Interviewer: The target is a lipocalin-like domain-containing protein from a Saprospirales bacterium.

Target sequence: MFASCGDDTEDCSAGLYGDDCENRLQDLYIGTWSGDDCDGDPYSIVISGGDTAEDIVILNGGLEIQGKATSQTMFDIPTQTLTEPVFQLEVTIVGDGTLLEDGTISFTATVTSAFGGGTCTNIMTKQ

Starting nanobody, numbered sequentially: QVQLQESGGGLVQAGGSLRLSCAASGTTLSDEFSGWYRQAPGKEREFVATIYYGDATRYADSVKGRFTISRDNAKNTVYLQMNSLKPEDTAVYYCAVQDSQYIRNVRYEAYWGQGTQVTVSS

Computed backbone of the complex, before any changes:
């Protein structure tokens, strides 16, 4: 039996990491995360895995926000336009997250819409 | 604590009119988004109308021209005037309200009322 070593760590398929290319980037972010919003009110989000090892889906108040784990410490939220389902408001979202050494995520998002928007950075703790 | 109380439902013949009211407590509607939804038996809850900050409105295609959403800030109440009612308008009608800070906080949660029944007979 031969252990198939990835001789070159740069050769892991997208979204995989580690010496044996067995670890999925999405797994670093999957979970329920809680923190305060920019006005100090508590809220939580659920991050689930998407179709591939680098894809994540962020569930926030009925919106499904698509994200991509780009490294062992970062994910991106590519610019996307979503329709908020309760009030039928189109919002455009872009952002990112950073997994900090204490195990929290610094989550930053910029939202624009016809009725305003802004940029928020929140520290989220895994539940 | 936000509480929403719908009223004004009832039984009406096709072609008739009703006005629904949603009185809010624990929040001030003047700077909020407010909306109406409906749910018929065995169906998913569906959008009817929204009134946004600054009084812009949006309607489902099925009710455009027949329904009008409005807000009375002095009474802290949002209304749905329903004219030319059809049997397919039969449903429980729910109001919903969203905090004005909703957009910038990437926080998409609404408060919901308990609903009021509208029944349109043919």
């Amino acid at each position: 039996m031969f252990a198939s070593c990835g001789d070159d760590t740069e050769d892991c398929s997208a979204g995989l990491y580690g010496d044996d290319c067995e670890n999925r980037l999405q797994d670093l972010y999957i979970g329920t995360w809680s923190g305060d919003d920019c006005d100090g009110d508590p809220y939580s989000i659920v991050i689930s895995g998407g179709d591939t090892a680098e894809d994540i889906v962020i569930l926030n108040g009925g919106l499904e926000i698509q994200g991509k784990a780009t490294s062992q410490t970062m994910f991106d939220i590519p610019t996307q336009t979503l329709t908020e389902p309760v009030f039928q408001l189109e919002v455009t979202i872009v952002g990112d997250g950073t997994l900090l050494e204490d195990g929290t995520i610094s989550f930053t998002a910029t939202v624009t819409s016809a009725f305003g928007g802004g940029t928020c950075t929140n520290i989220m703790t895994k539940q | 604590q936000v509480q929403l109380q719908e009223s004004g439902g009832g039984l009406v013949q096709a072609g008739g009119s009703l006005r629904l009211s949603c009185a809010a407590s624990g929040t001030t509607l003047s700077d909020e988004f407010s909306g109406w939804y409906r749910q018929a038996p065995g169906k998913e809850r569906e959008f009817v109308a929204t009134i946004y900050y600054g009084d812009a409105t949006r309607y489902a295609d099925s009710v455009k021209g027949r329904f009008t959403i409005s807000r009375d800030n002095a009474k802290n109440t949002v209304y749905l005037q329903m004219n030319s009612l059809k049997p397919e308008d039969t449903a429980v009608y729910y109001c919903a309200v969203q905090d004005s800070q909703y957009i910038r906080n990437v926080r998409y949660e609404a408060y919901w009322g308990q609903g009021t029944q509208v029944t349109v007979s043919s």

Designer: Every structure and binding effect here is computed, not measured.

Interviewer: How do you rate Y108F, in the binder's CDR3?

Designer: Most likely a large benefit, making it the best design so far. The tyrosine lies against the target's G61, L63, E84 and V91. Phenylalanine keeps the last three, adds N60, I93 and V111, and gains a backbone hydrogen bond to N60. Losing the hydroxyl probably lets the ring settle into this mostly hydrophobic patch.

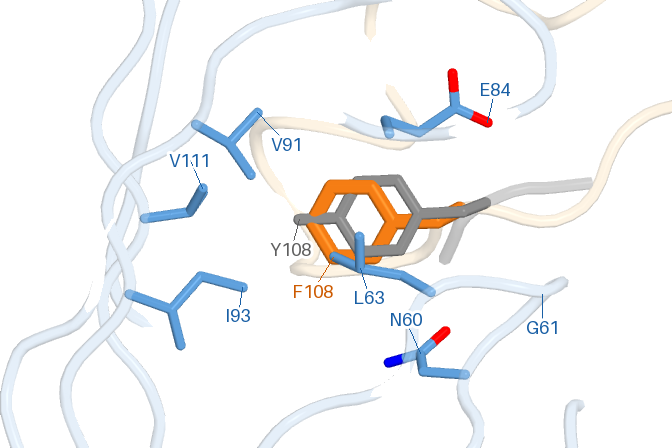
Y108F beside target N60, L63, V91 and I93, with the old side chain gray, the new one orange and target residues blue. Each close-up shows one of several predicted models, with close polar atoms joined by dashes; a bond that most other predictions lack is treated as absent in the text.

Interviewer: Is N105D/R107F, also in CDR3, expected to increase affinity?

Designer: No, a large decrease is expected. Binder N105 hydrogen-bonds to target D39, and R107 forms a salt bridge with target D37. Both bonds disappear, and the new aspartate sits close to D37. Removing a positive charge while adding a negative one probably suits this acidic patch poorly.

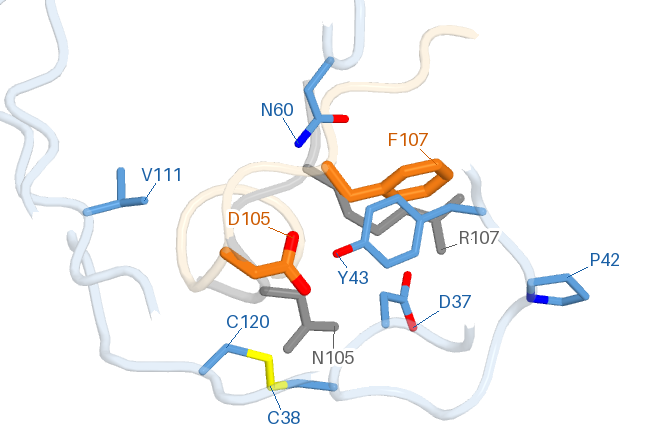
N105D/R107F with target D37, P42 and Y43.

Interviewer: Does the N105T/V106G variant bind more tightly than the best design so far?

Designer: No, predicted binding is weaker. Threonine still touches target D37 but loses the hydrogen bond to D39. Glycine keeps the backbone bond to target N60, but has no side chain to replace valine's packing against A109 and V111. Either loss could matter.

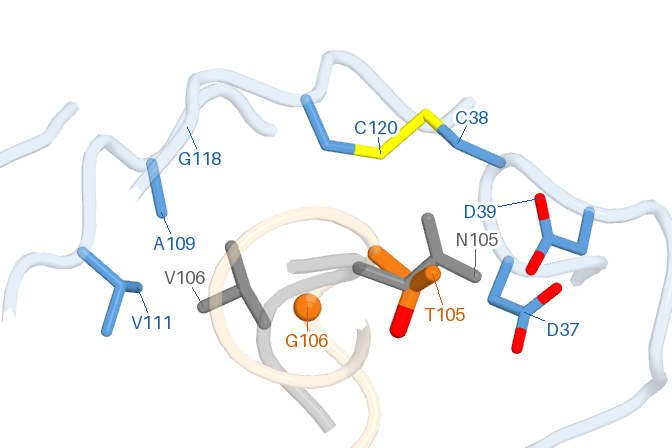
N105T/V106G with target D37, D39, A109 and V111.

Interviewer: How would you rate T50I/Y53T, in CDR2?

Designer: Probably beneficial, and both mutations carry forward. Threonine 50 touches target F87, while isoleucine reaches Q88 too, and binder R58 gains a hydrogen bond to Q88. Position 53 only grazes target F115 either way. A larger nonpolar side chain beside F87 is the plausible explanation, though the two mutations aren't separated.

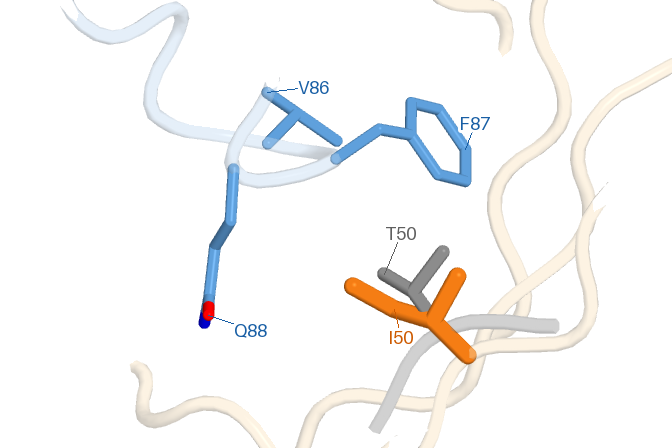
T50I with target V86, F87 and Q88.

Interviewer: Should S34G/A96D, in CDR1 and CDR3, raise affinity?

Designer: No, it's expected to fall. Before and after, position 34 hardly reaches target F87, and 96 only brushes V86 and F87, so direct contacts explain little. Aspartate may be uncomfortable near those hydrophobic residues, or glycine may loosen the binder. Elsewhere, binder V106 loses its packing.

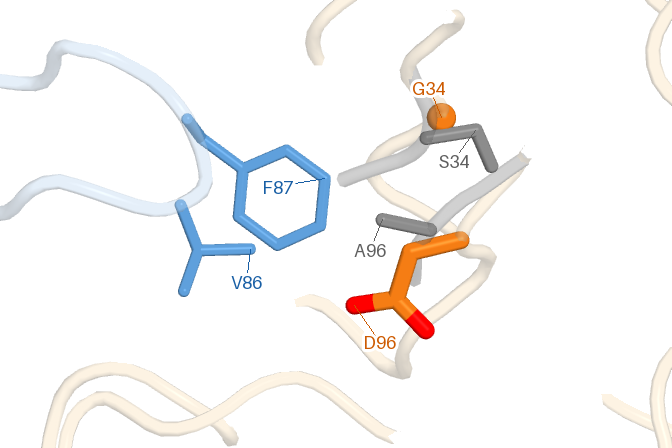
S34G/A96D near target V86 and F87, with the old binder laid onto the new pose.

Interviewer: Does I103T/R107F, in CDR3, bind more tightly?

Designer: No, modelled binding is far weaker, and the pose shifts. Isoleucine 103 rests on target V111, whereas threonine makes little contact. The new phenylalanine finds the target's Y43, I45, N60, I65 and F107, but gives up the D37 salt bridge. Both variants containing R107F fare badly, suggesting this position needs a polar partner for D37, though each has a second mutation.

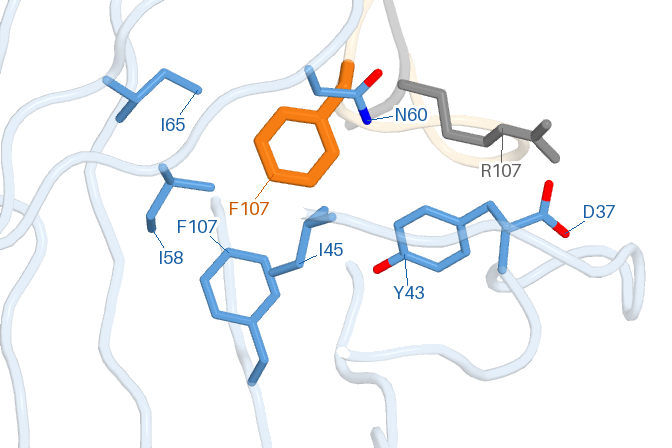
R107F with target D37, Y43, I45, N60 and I65.

Interviewer: What's your rating of F33H/Y52H, in CDR1 and CDR2?

Designer: Very harmful, most likely. Both original rings contact target L89 and F115. The histidines keep F115 but neither reaches L89, and position 52 loses its hydrogen bond to the target's F87 backbone. Smaller, more polar rings probably cover this hydrophobic surface less well.

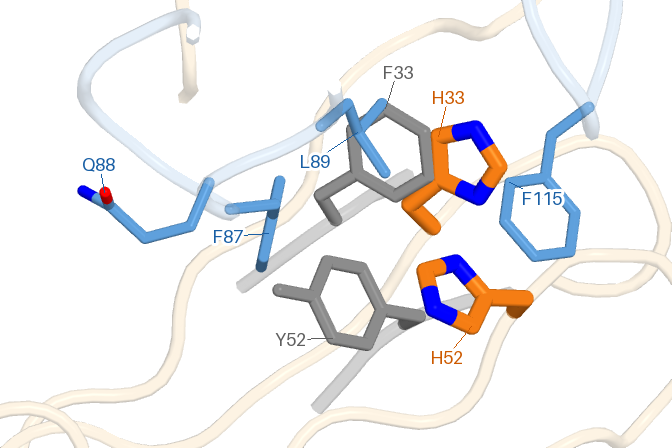
F33H/Y52H with target F87, L89 and F115.

Interviewer: Is an affinity increase expected from F33M/R58Y/R104S/F108P?

Designer: No, a large decrease. These mutations replace two well-packed binder rings, at 33 and 108, along with arginines bonded to target Q88 and D39. The variant has no reliable modelled pose, so I can't describe new contacts or single out a cause.

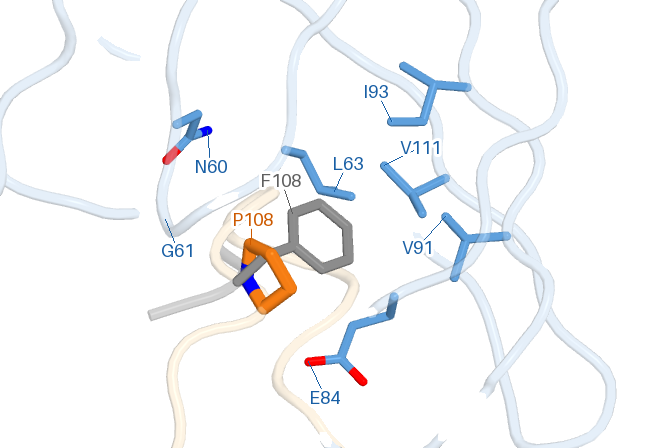
F108P with target N60, L63, V91 and I93.

Interviewer: Would R58T/A96L bind more tightly?

Designer: No, weaker binding is predicted. Leucine 96 makes fuller contact with target F87 than alanine does. However, threonine 58 loses arginine's hydrogen bond to target Q88, and binder I50 and Y52 lose contact with Q88 and L89, respectively. Those losses may outweigh the gain.

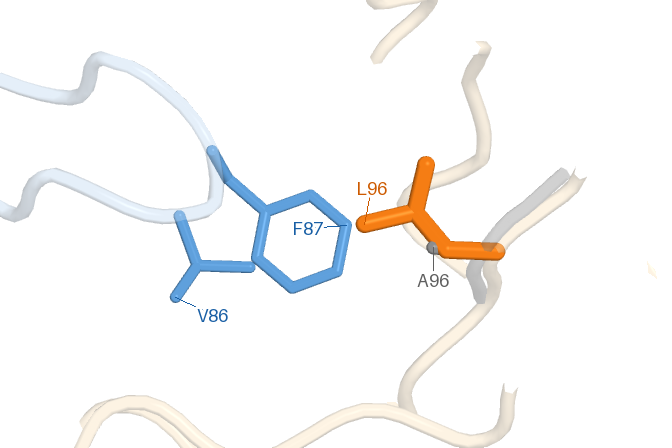
A96L near target V86 and F87, with the old binder laid onto the new pose.

Interviewer: How do you rate S34A/R58K/N105K/R107N?

Designer: Likely beneficial, and this becomes the best design so far. Position 34 still only skims target F87, and lysine 58 preserves the bond to Q88. Lysine 105 trades a hydrogen bond to target D39 for salt bridges with D37 and D41, while asparagine 107 replaces arginine's D37 salt bridge with a hydrogen bond. The positive charge may be better placed at 105, but four mutations share the result.

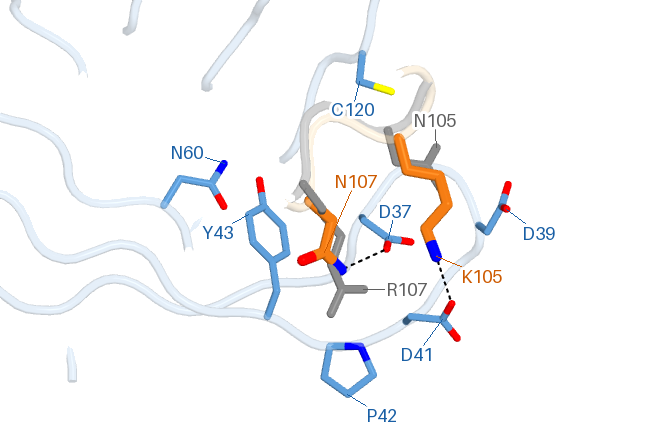
N105K/R107N with target D37, D39, D41 and Y43.

Interviewer: Is Q98V/K105R, in CDR3, expected to improve affinity?

Designer: No, a decrease is expected. Valine touches target F87 as glutamine does, and arginine bridges to target D37 and D39 instead of D37 and D41. Binder E109 also loses contact with target Y43 and S44. These changes offer no clear explanation, but keeping the charge doesn't guarantee the same outcome.

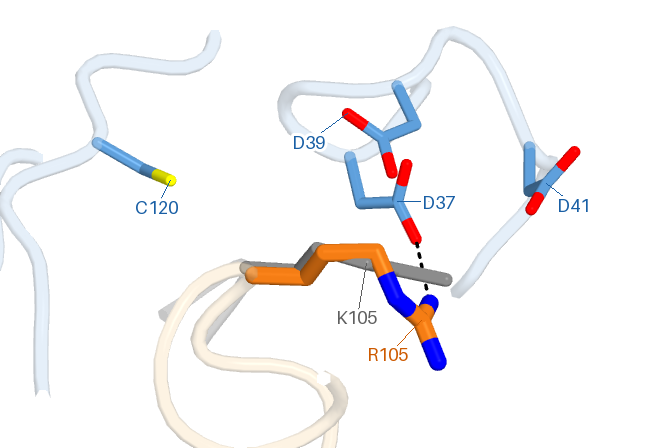
K105R with target D37, D39 and D41.

Interviewer: Does D99N/Y102K, in the same loop, bind more tightly?

Designer: Yes, tighter binding is predicted, so both mutations stay. Binder D99 sits near the like-charged target D39, whereas asparagine has no lasting target contact. Tyrosine 102 hydrogen-bonds to target E84 and touches L89. Lysine instead forms salt bridges with D37, D39 and D41, and binder Q98 takes over the E84 bond. Both mutations make the loop more positive, which probably compensates for the packing that binder I103 loses.

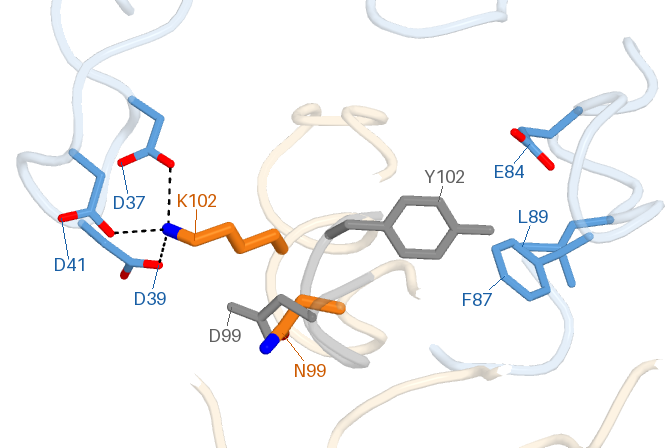
D99N/Y102K with target D37, D39, D41, E84 and L89.

Interviewer: How would you rate F33A?

Designer: Most likely very harmful. Phenylalanine spans target F87, L89 and F115, while alanine reaches only F87. Binder Y52 loses F115 too. As a lone mutation, this is good evidence that the ring holds that hydrophobic cluster together.

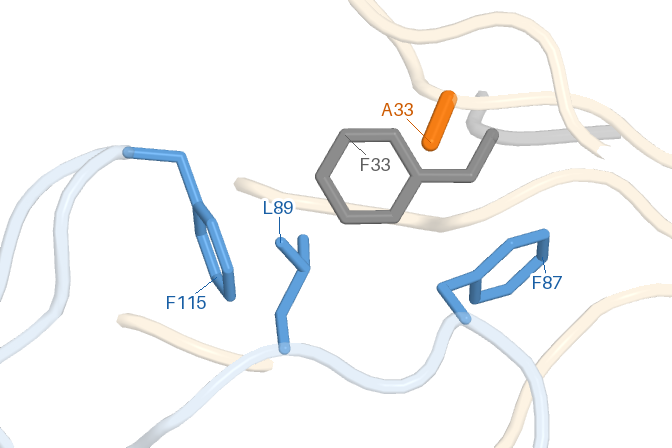
F33A with target F87, L89 and F115.

Interviewer: Should A34W/K58Y increase affinity?

Designer: No, it's predicted to drop. Despite its size, tryptophan 34 makes as little contact with target F87 as alanine. Tyrosine 58 lies against target Q88 without lysine's hydrogen bond, and the bond from binder Q98 to target E84 goes too. Lost hydrogen bonds may be responsible, though the tryptophan could also strain the binder.

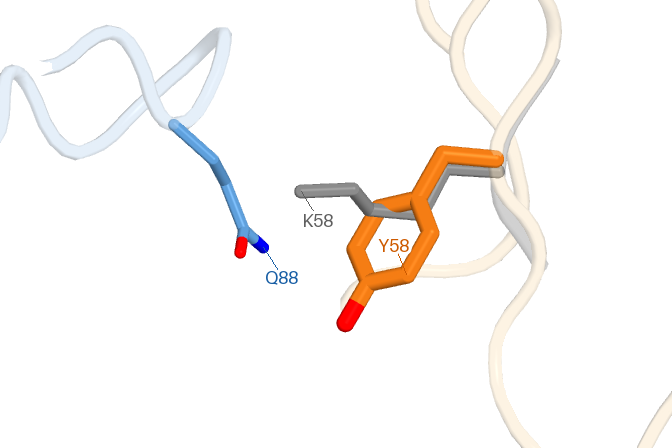
K58Y with target Q88.

Interviewer: Does F33Y/I50Y give a tighter binder?

Designer: No, a weaker one in the predictions. Tyrosine 50 keeps isoleucine's contacts and adds packing and a hydrogen bond at target V86. But position 33 and binder Y52 both lose target F115, and binder K58 loses its bond to Q88. The added bulk may displace neighbours that already fit.

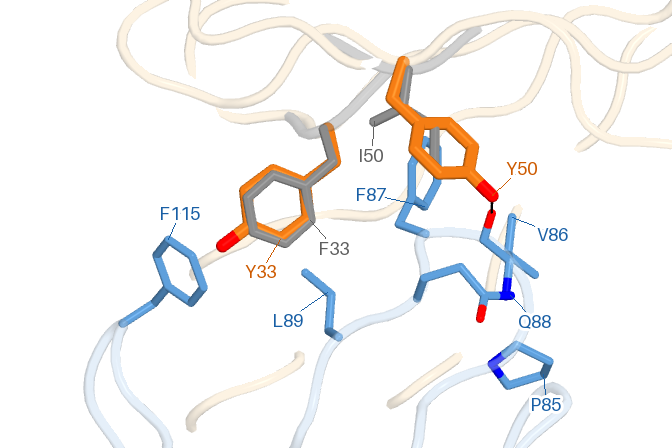
F33Y/I50Y with target V86, F87, Q88, L89 and F115.

Interviewer: And your rating of N107A?

Designer: Probably harmful. Alanine still touches target Y43 but loses asparagine's hydrogen bond and packing with D37. A new backbone bond from binder V106 to Y43 apparently doesn't compensate. This lone mutation supports the idea that 107 needs a polar partner for D37.

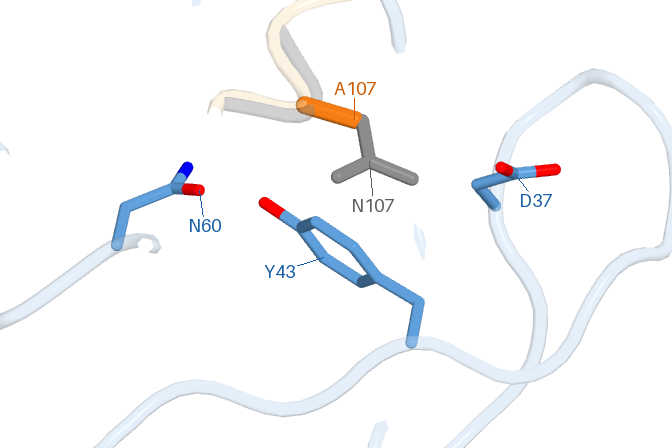
N107A with target D37, Y43 and N60.

Interviewer: Which design comes out best overall?

Designer: The one carrying S34A/T50I/Y53T/R58K/D99N/Y102K/N105K/R107N/Y108F. It is predicted to bind far better than the starting nanobody, with a confidently modelled interface.

Its sequence: QVQLQESGGGLVQAGGSLRLSCAASGTTLSDEFAGWYRQAPGKEREFVAIIYTGDATKYADSVKGRFTISRDNAKNTVYLQMNSLKPEDTAVYYCAVQNSQKIRKVNFEAYWGQGTQVTVSS

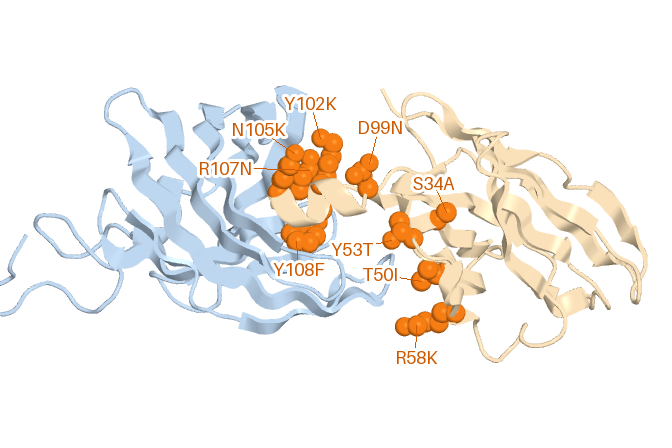
The whole final complex, with the target pale blue, the binder pale orange and side chains that differ from the start as orange spheres.

Interviewer: What does this target want from a binder?

Designer: The predictions favor hydrophobic cover in two places. Around the target's V86, F87, L89 and F115, that means binder F33, Y52 and I50, with framework Y37 and W112 against V86. Around target L63, V91 and V111, it means phenylalanine rather than tyrosine at binder 108, with valine at 106, both also bonding to target N60 through their backbones.

Facing the target's acidic D37, D39 and D41, they favor lysines at binder 102 and 105, a neutral residue at 99, and a hydrogen-bond donor such as asparagine at 107. Lysine or arginine at binder 58 serves target Q88.

They disfavor adding negative charge near those aspartates, putting nonpolar residues at 107, and shrinking the side chain at 33 or making it more polar. Variants with extra bulk at 34 or 96, or tyrosine at 50, also fare worse. The firmest evidence concerns 33, 107 and 108, where single mutations isolate the effect, and the rest is inferred from combinations.